# Designing a nanobody against a strand and helix of HypA

An exposed β-strand beside a helix poses a mixed chemical problem. The strand's backbone offers hydrogen bonds with strict geometry, while the side chains around it place greasy carbon right next to charge. Our target, the bacterial hydrogenase maturation factor HypA, presents such a site, and our binder is a nanobody. All structures and binding effects here come from computation, not measurement.

Target sequence: MHEYSLMEDVVGAILDSLKREGVTQQGAVKEVKLKVGALDIHSSESFAQAFTSLTQGTLLEGARLDLEIVPARITCAKCGYSGDIGVGEADGHQAEPVVECPQCGEPCVVTGGRGIHPIDIIIED

Starting nanobody: QVQLVESGGGLVQAEGSLRLSCLVSGDIQGEYPPGWYRQAPGKQREFVARIGPELFLIYADSVRGRFTISKDNSKKTLYLQMGSLQPEDTAVYYCRLNDDPVYWGQGTQVTVSS

The two are predicted to dock like this:
Amino acid sequence: MHEYSLMEDVVGAILDSLKREGVTQQGAVKEVKLKVGALDIHSSESFAQAFTSLTQGTLLEGARLDLEIVPARITCAKCGYSGDIGVGEADGHQAEPVVECPQCGEPCVVTGGRGIHPIDIIIED
Amino acid sequence: QVQLVESGGGLVQAEGSLRLSCLVSGDIQGEYPPGWYRQAPGKQREFVARIGPELFLIYADSVRGRFTISKDNSKKTLYLQMGSLQPEDTAVYYCRLNDDPVYWGQGTQVTVSS
């Protein structure tokens, strides 16, 4: 549900950009490379399926989605552990999510892992 | 009113790199997405890359992974970083502001020897 609404916004923005470029031919878009923060979605699979559903009947139909997850991070001030936080591993609804350090159990603030950035659109020659 | 001047072309060996620059001068009334096109002898001018609105970068499939478009607003300059160059990349490269009217530079020759 959240992933579907978020992908709606992304697909809409891409379609608007293609219209301004004068891209009108079905199948012209080969690939969309998209970065999404791990804290912004609950399931990368659901997010990718939303792309397929929302692009049917549009200029993006048939384009491949190359989805890159940008992980969030923790750095434990107590034991020095440093590591990535992936999709579903912290509550992204919190402005500053907290997780337990996997090494020592100390609460750590999760940083990064936010943003939706359609980076590259690949168009057939 | 608006002028586009490309530079940075030249002769380079295959697998080499070049960075093209496009200096934009004159009174631009808005932000128009800038881009690069190229034309090889006897062929139609073809799209290479363009900076779309916000964070979108748009590339032709033939240059994906090898070329990077960027801009520096403080210098009013559009760049095309070209890597892993092949003889097929030989062309005159033009920068373009996609507006009404469309503005083109005069072009810079890139020649890639085998």

Numbering runs sequentially along each chain, without an antibody scheme. In the starting model, L57 and Y59 of the binder's CDR2 loop pair backbone to backbone with target I119, I121 and I123. Binder F56 and I58 reach between that strand and the helix, while binder R50 forms a salt bridge with target E21.

Each mutant is built on and compared with the baseline, the best design so far.

## The CDR2 strand

Does L55D + I58H disrupt the binder's association with the target?

Result: Yes, predicted association is severely disrupted. In the baseline, L55 grazes target H117, P118 and I119, and I58 rests on target E21, I121 and I123. The mutant cannot be placed reliably. Losing nonpolar surface may be responsible, but neither substitution can be singled out.

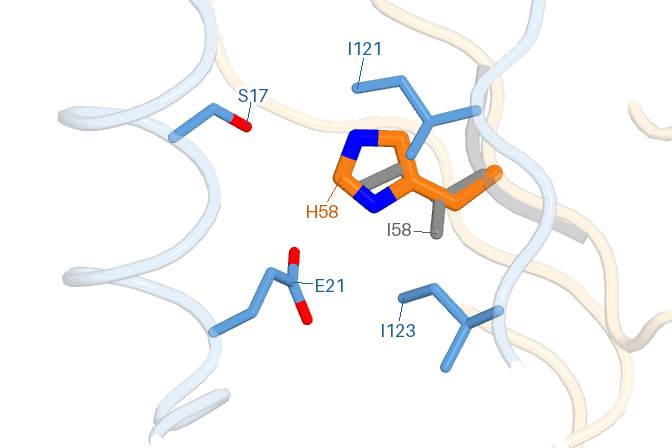
I58H overlaid on the baseline pose near target S17, E21, I121 and I123, with the old side chain gray, the new one orange and target residues blue. Only one of the repeated predictions is pictured each time, with dashes for its possible hydrogen bonds; only those that persist from model to model count as bonds in the text.

What does Y59K + N98G do to affinity?

Result: It lowers predicted affinity. Y59 lies against target D120 and I122, whereas N98, in CDR3, has no stable contact. No convincing pose emerges for the mutant. The lost ring is a suspect, though glycine could also loosen CDR3.

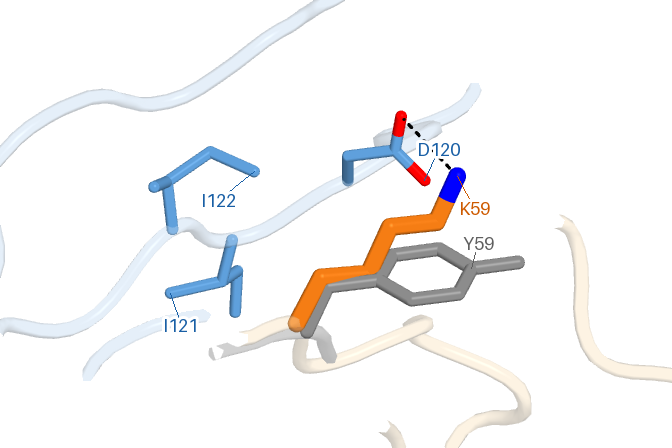
Y59K beside target D120, I121 and I122.

Does F56Y weaken the interaction?

Result: Yes, it weakens the modelled interaction. F56 nestles among target A13, I14, S17 and I121, and with tyrosine the binding pose becomes uncertain. This largely nonpolar spot probably accommodates the extra hydroxyl poorly.

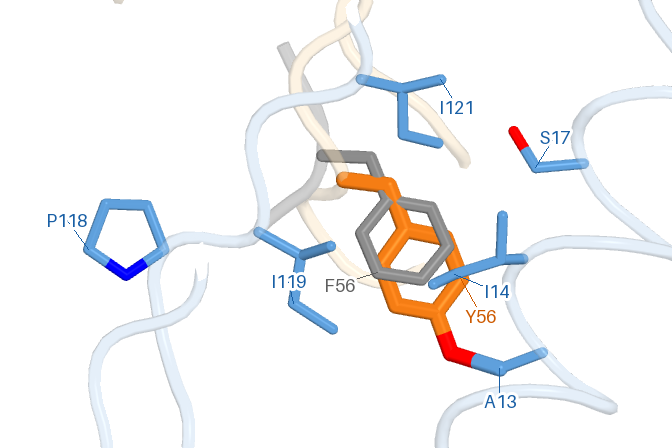
F56Y among target A13, I14, S17, P118, I119 and I121.

What happens to binding if we introduce P53N + L57I?

Result: Predicted binding increases, and this mutant becomes the baseline. Position 53 gives up its contact with target S17, while I57 keeps the backbone hydrogen bonds to target I119 and I121. These contacts don't explain the gain or show which substitution supplies it.

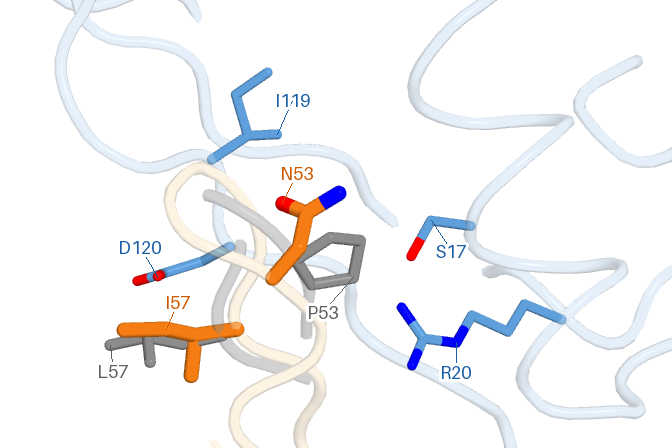
P53N + L57I with target S17, R20, I119 and D120.

How would you describe the impact of I58T?

Result: Strongly negative, the prediction says. Isoleucine covers target E21, I121 and I123, but the threonine mutant finds no dependable pose. Threonine keeps the branched shape while being smaller and polar, which suggests that hydrophobic bulk matters here.

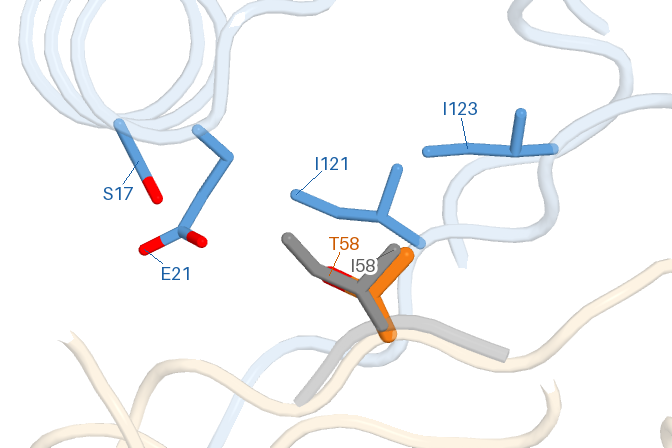
I58T overlaid on the baseline pose near target S17, E21, I121 and I123.

## The turn beside the helix

How would binding shift if the binder took on G52E?

Result: It is predicted to hardly shift, so the baseline stands. Glycine only brushes target E21. Glutamate gains a salt bridge to target R20 but also sits near the negative E21, so attraction and repulsion may cancel.

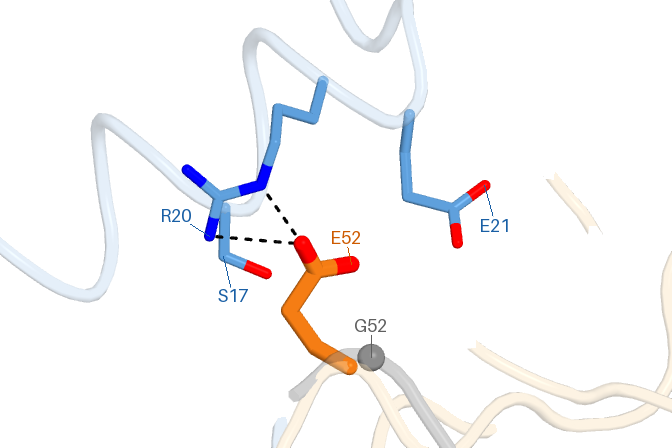
G52E beside target S17, R20 and E21.

Does G52V disrupt association?

Result: No, predicted association is promoted, and V52 joins the baseline. Valine packs against target E21, and binder L55 now settles onto target I119. A small nonpolar side chain plausibly fills space that glycine leaves empty, without glutamate's charge conflict.

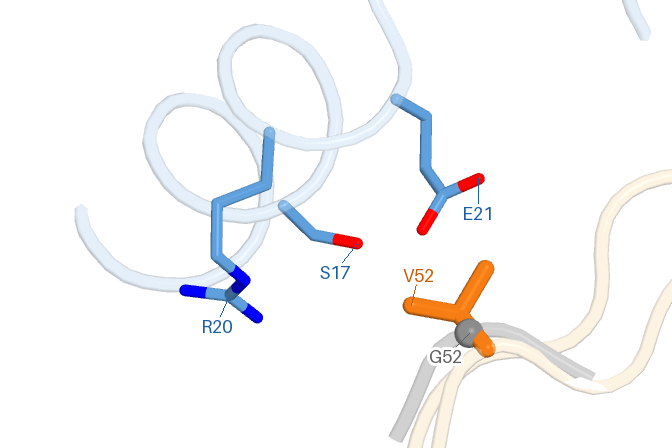
G52V beside target S17, R20 and E21.

What does E54D do to affinity?

Result: It leaves computed affinity about the same and is not kept. Either acid just skims target P118, so shortening the side chain has little to alter.

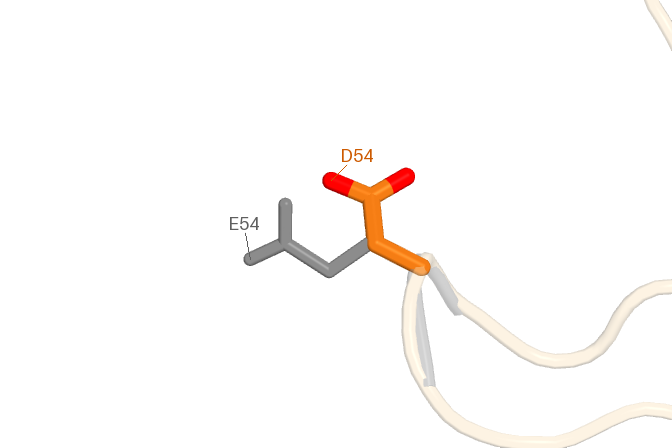
E54D, with no target residue close enough to draw.

## Side chains along the paired strands

Does Y59F weaken the interaction?

Result: Yes, the predicted interaction weakens. Phenylalanine retains both the packing on target D120 and I122 and the backbone bonds to target I121 and I123. The hydroxyl appears to matter, although the contacts don't reveal why.

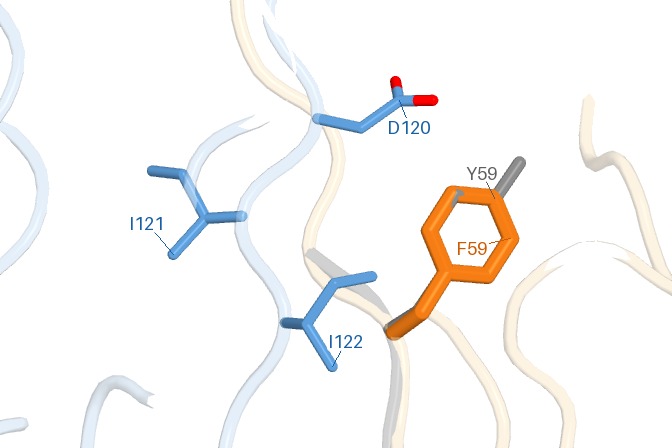
Y59F beside target D120, I121 and I122.

What happens to binding if we introduce F56I?

Result: Predicted binding increases greatly, and I56 enters the baseline. Beforehand, F56 touches target A13, I14, S17 and I119. Isoleucine keeps all but A13, and binder N53 gains a hydrogen bond to target S17. A compact aliphatic group may let the loop seat better than either aromatic ring does.

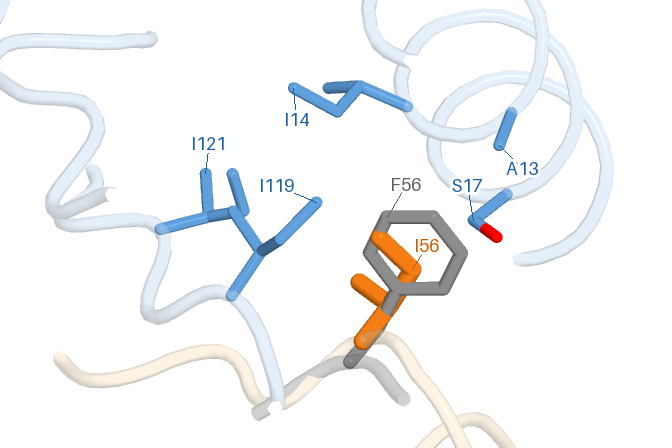
F56I among target A13, I14, S17, I119 and I121.

## CDR1 and the CDR2 contact surface

How would you describe the impact of Q29L + I58L?

Result: Negligible in the model, so the baseline holds. Position 29 has no lasting target contact either way. At 58, packing moves from target I121 and I123 to target E21 and I121, and binder F47 also loses touch with I123.

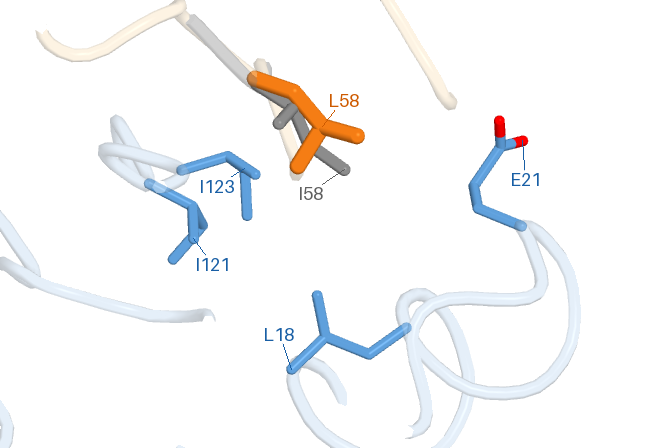
I58L among target L18, E21, I121 and I123.

How would binding shift if the binder took on E31K?

Result: No real shift is predicted, and the substitution is dropped. This CDR1 position makes no steady contact with the target as either residue, which probably explains why reversing its charge matters so little.

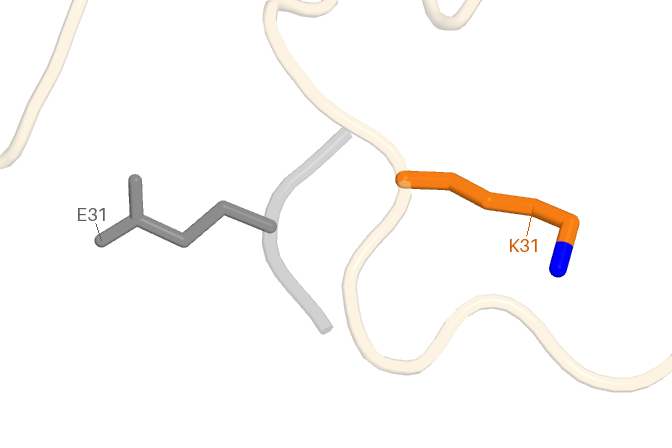
Binder E31K, with the old binder overlaid on the new pose and no target residue close enough to draw.

Does I58L alone disrupt association?

Result: No, computed association is essentially unaffected, and I58 stays. Leucine again trades target I123 for E21, and binder F47 again loses its contact. Unlike threonine, leucine preserves hydrophobic bulk, which seems to count for more than exact shape.

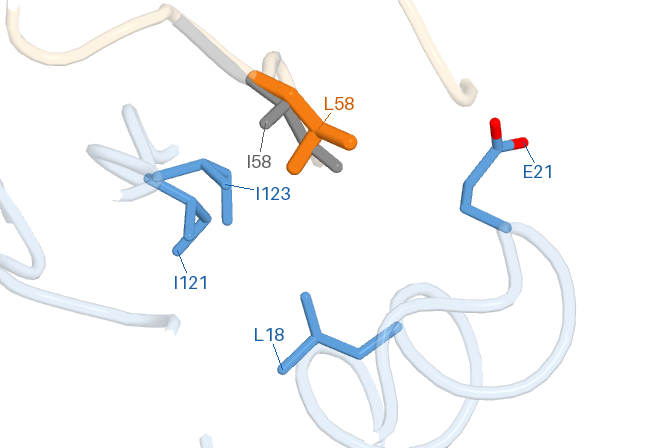
I58L beside target L18, E21, I121 and I123.

What does Q29L + G30A do to affinity?

Result: It leaves predicted affinity roughly unchanged, and neither substitution is kept. Neither CDR1 position engages the target consistently, before or after.

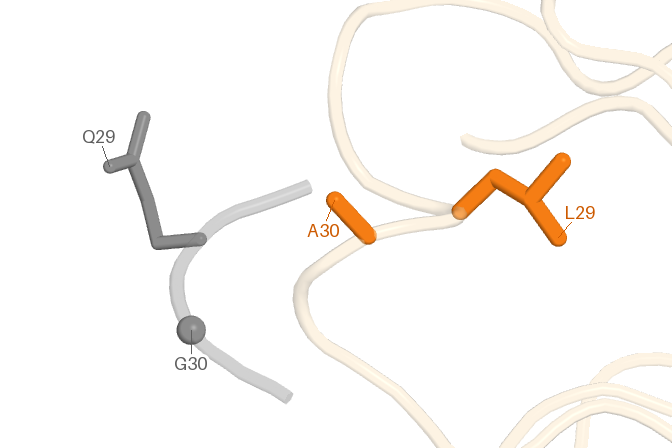
Q29L + G30A, with the old binder overlaid on the new pose and no target residue close enough to draw.

Does E54D + I58L weaken the interaction?

Result: No, the modelled interaction is essentially unaffected, and the baseline stays. Position 54 still grazes target P118, while L58 repeats its move from target I123 toward E21. These individually neutral substitutions are neutral together too.

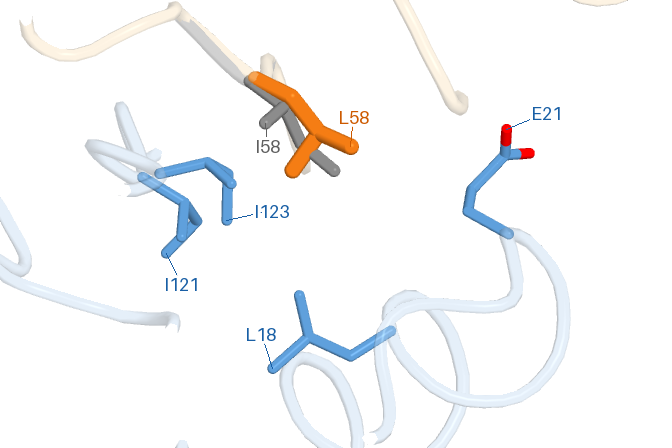
I58L with target L18, E21, I121 and I123.

## The tip and ends of CDR2

What happens to binding if we introduce L55K?

Result: Predicted binding decreases. Lysine keeps the backbone hydrogen bond to target I119 but loses leucine's packing there. Binder R50 also stops packing on target E21. Binder I56 gains contact with target I121, and binder D99 no longer sits near the like-charged E21, but these apparently fail to compensate.

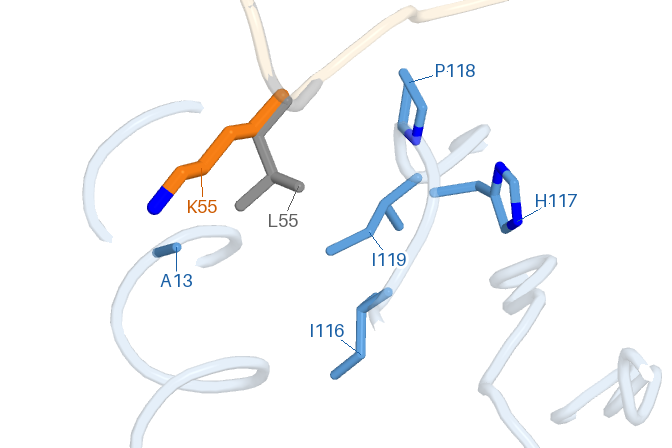
L55K near target A13, I116, H117, P118 and I119.

How would you describe the impact of R50M + Y59V?

Result: Negative, by prediction. Methionine still touches target E21 but cannot form arginine's salt bridge. Valine keeps the backbone bonds and the contact with target I122 but loses target D120. Elsewhere, binder I58 slips off target I121, while binder N98 gains a hydrogen bond to target E21. Either substitution could account for the decline.

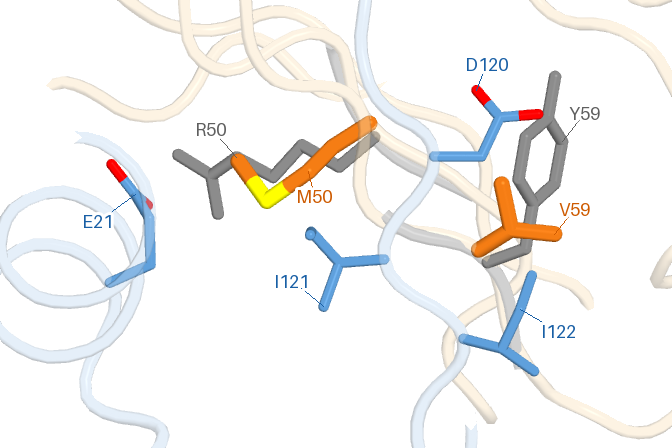
R50M + Y59V with target E21, D120, I121 and I122.

How would binding shift if the current baseline took on E54D alone?

Result: It is expected to stay about level, so E54 remains. Contact with target P118 is still marginal. Binder D99 is no longer close to target E21, with no evident benefit.

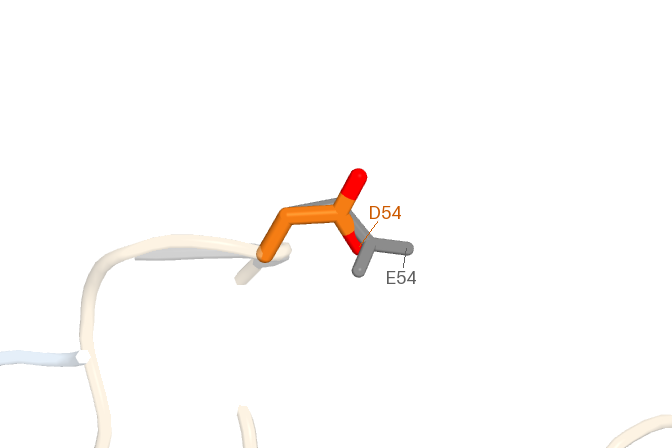
E54D, with no target residue near enough to show.

## What this site wants from a binder

The best design overall carries G52V + P53N + F56I + L57I and is predicted to bind far better than the start, with a confidently modelled interface.

Final nanobody: QVQLVESGGGLVQAEGSLRLSCLVSGDIQGEYPPGWYRQAPGKQREFVARIVNELIIIYADSVRGRFTISKDNSKKTLYLQMGSLQPEDTAVYYCRLNDDPVYWGQGTQVTVSS

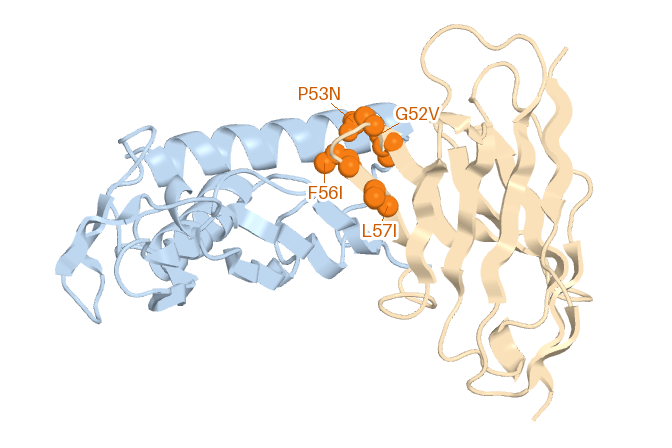
The final complex, with the target pale blue, the binder pale orange and side chains that differ from the start as orange spheres.

The predictions favor a binder that pairs with the target's strand. Binder residues 55, 57, 59 and 61 make backbone hydrogen bonds along target I119, I121 and I123. Polar contacts surround this pairing, linking binder R50 to target E21, N53 to target S17, S62 to target D125 and R64 to target E31, though none is tested in isolation.

Among binder side chains, the models prefer valine at 52 against the helix, leucine over lysine at 55, isoleucine over an aromatic ring at 56, isoleucine or leucine at 58, and tyrosine at 59. The substitutions tried at 54 and in CDR1 make little predicted difference. The computed results argue against putting polar or charged groups at 55, 56 or 58, and against replacing Y59, even with phenylalanine.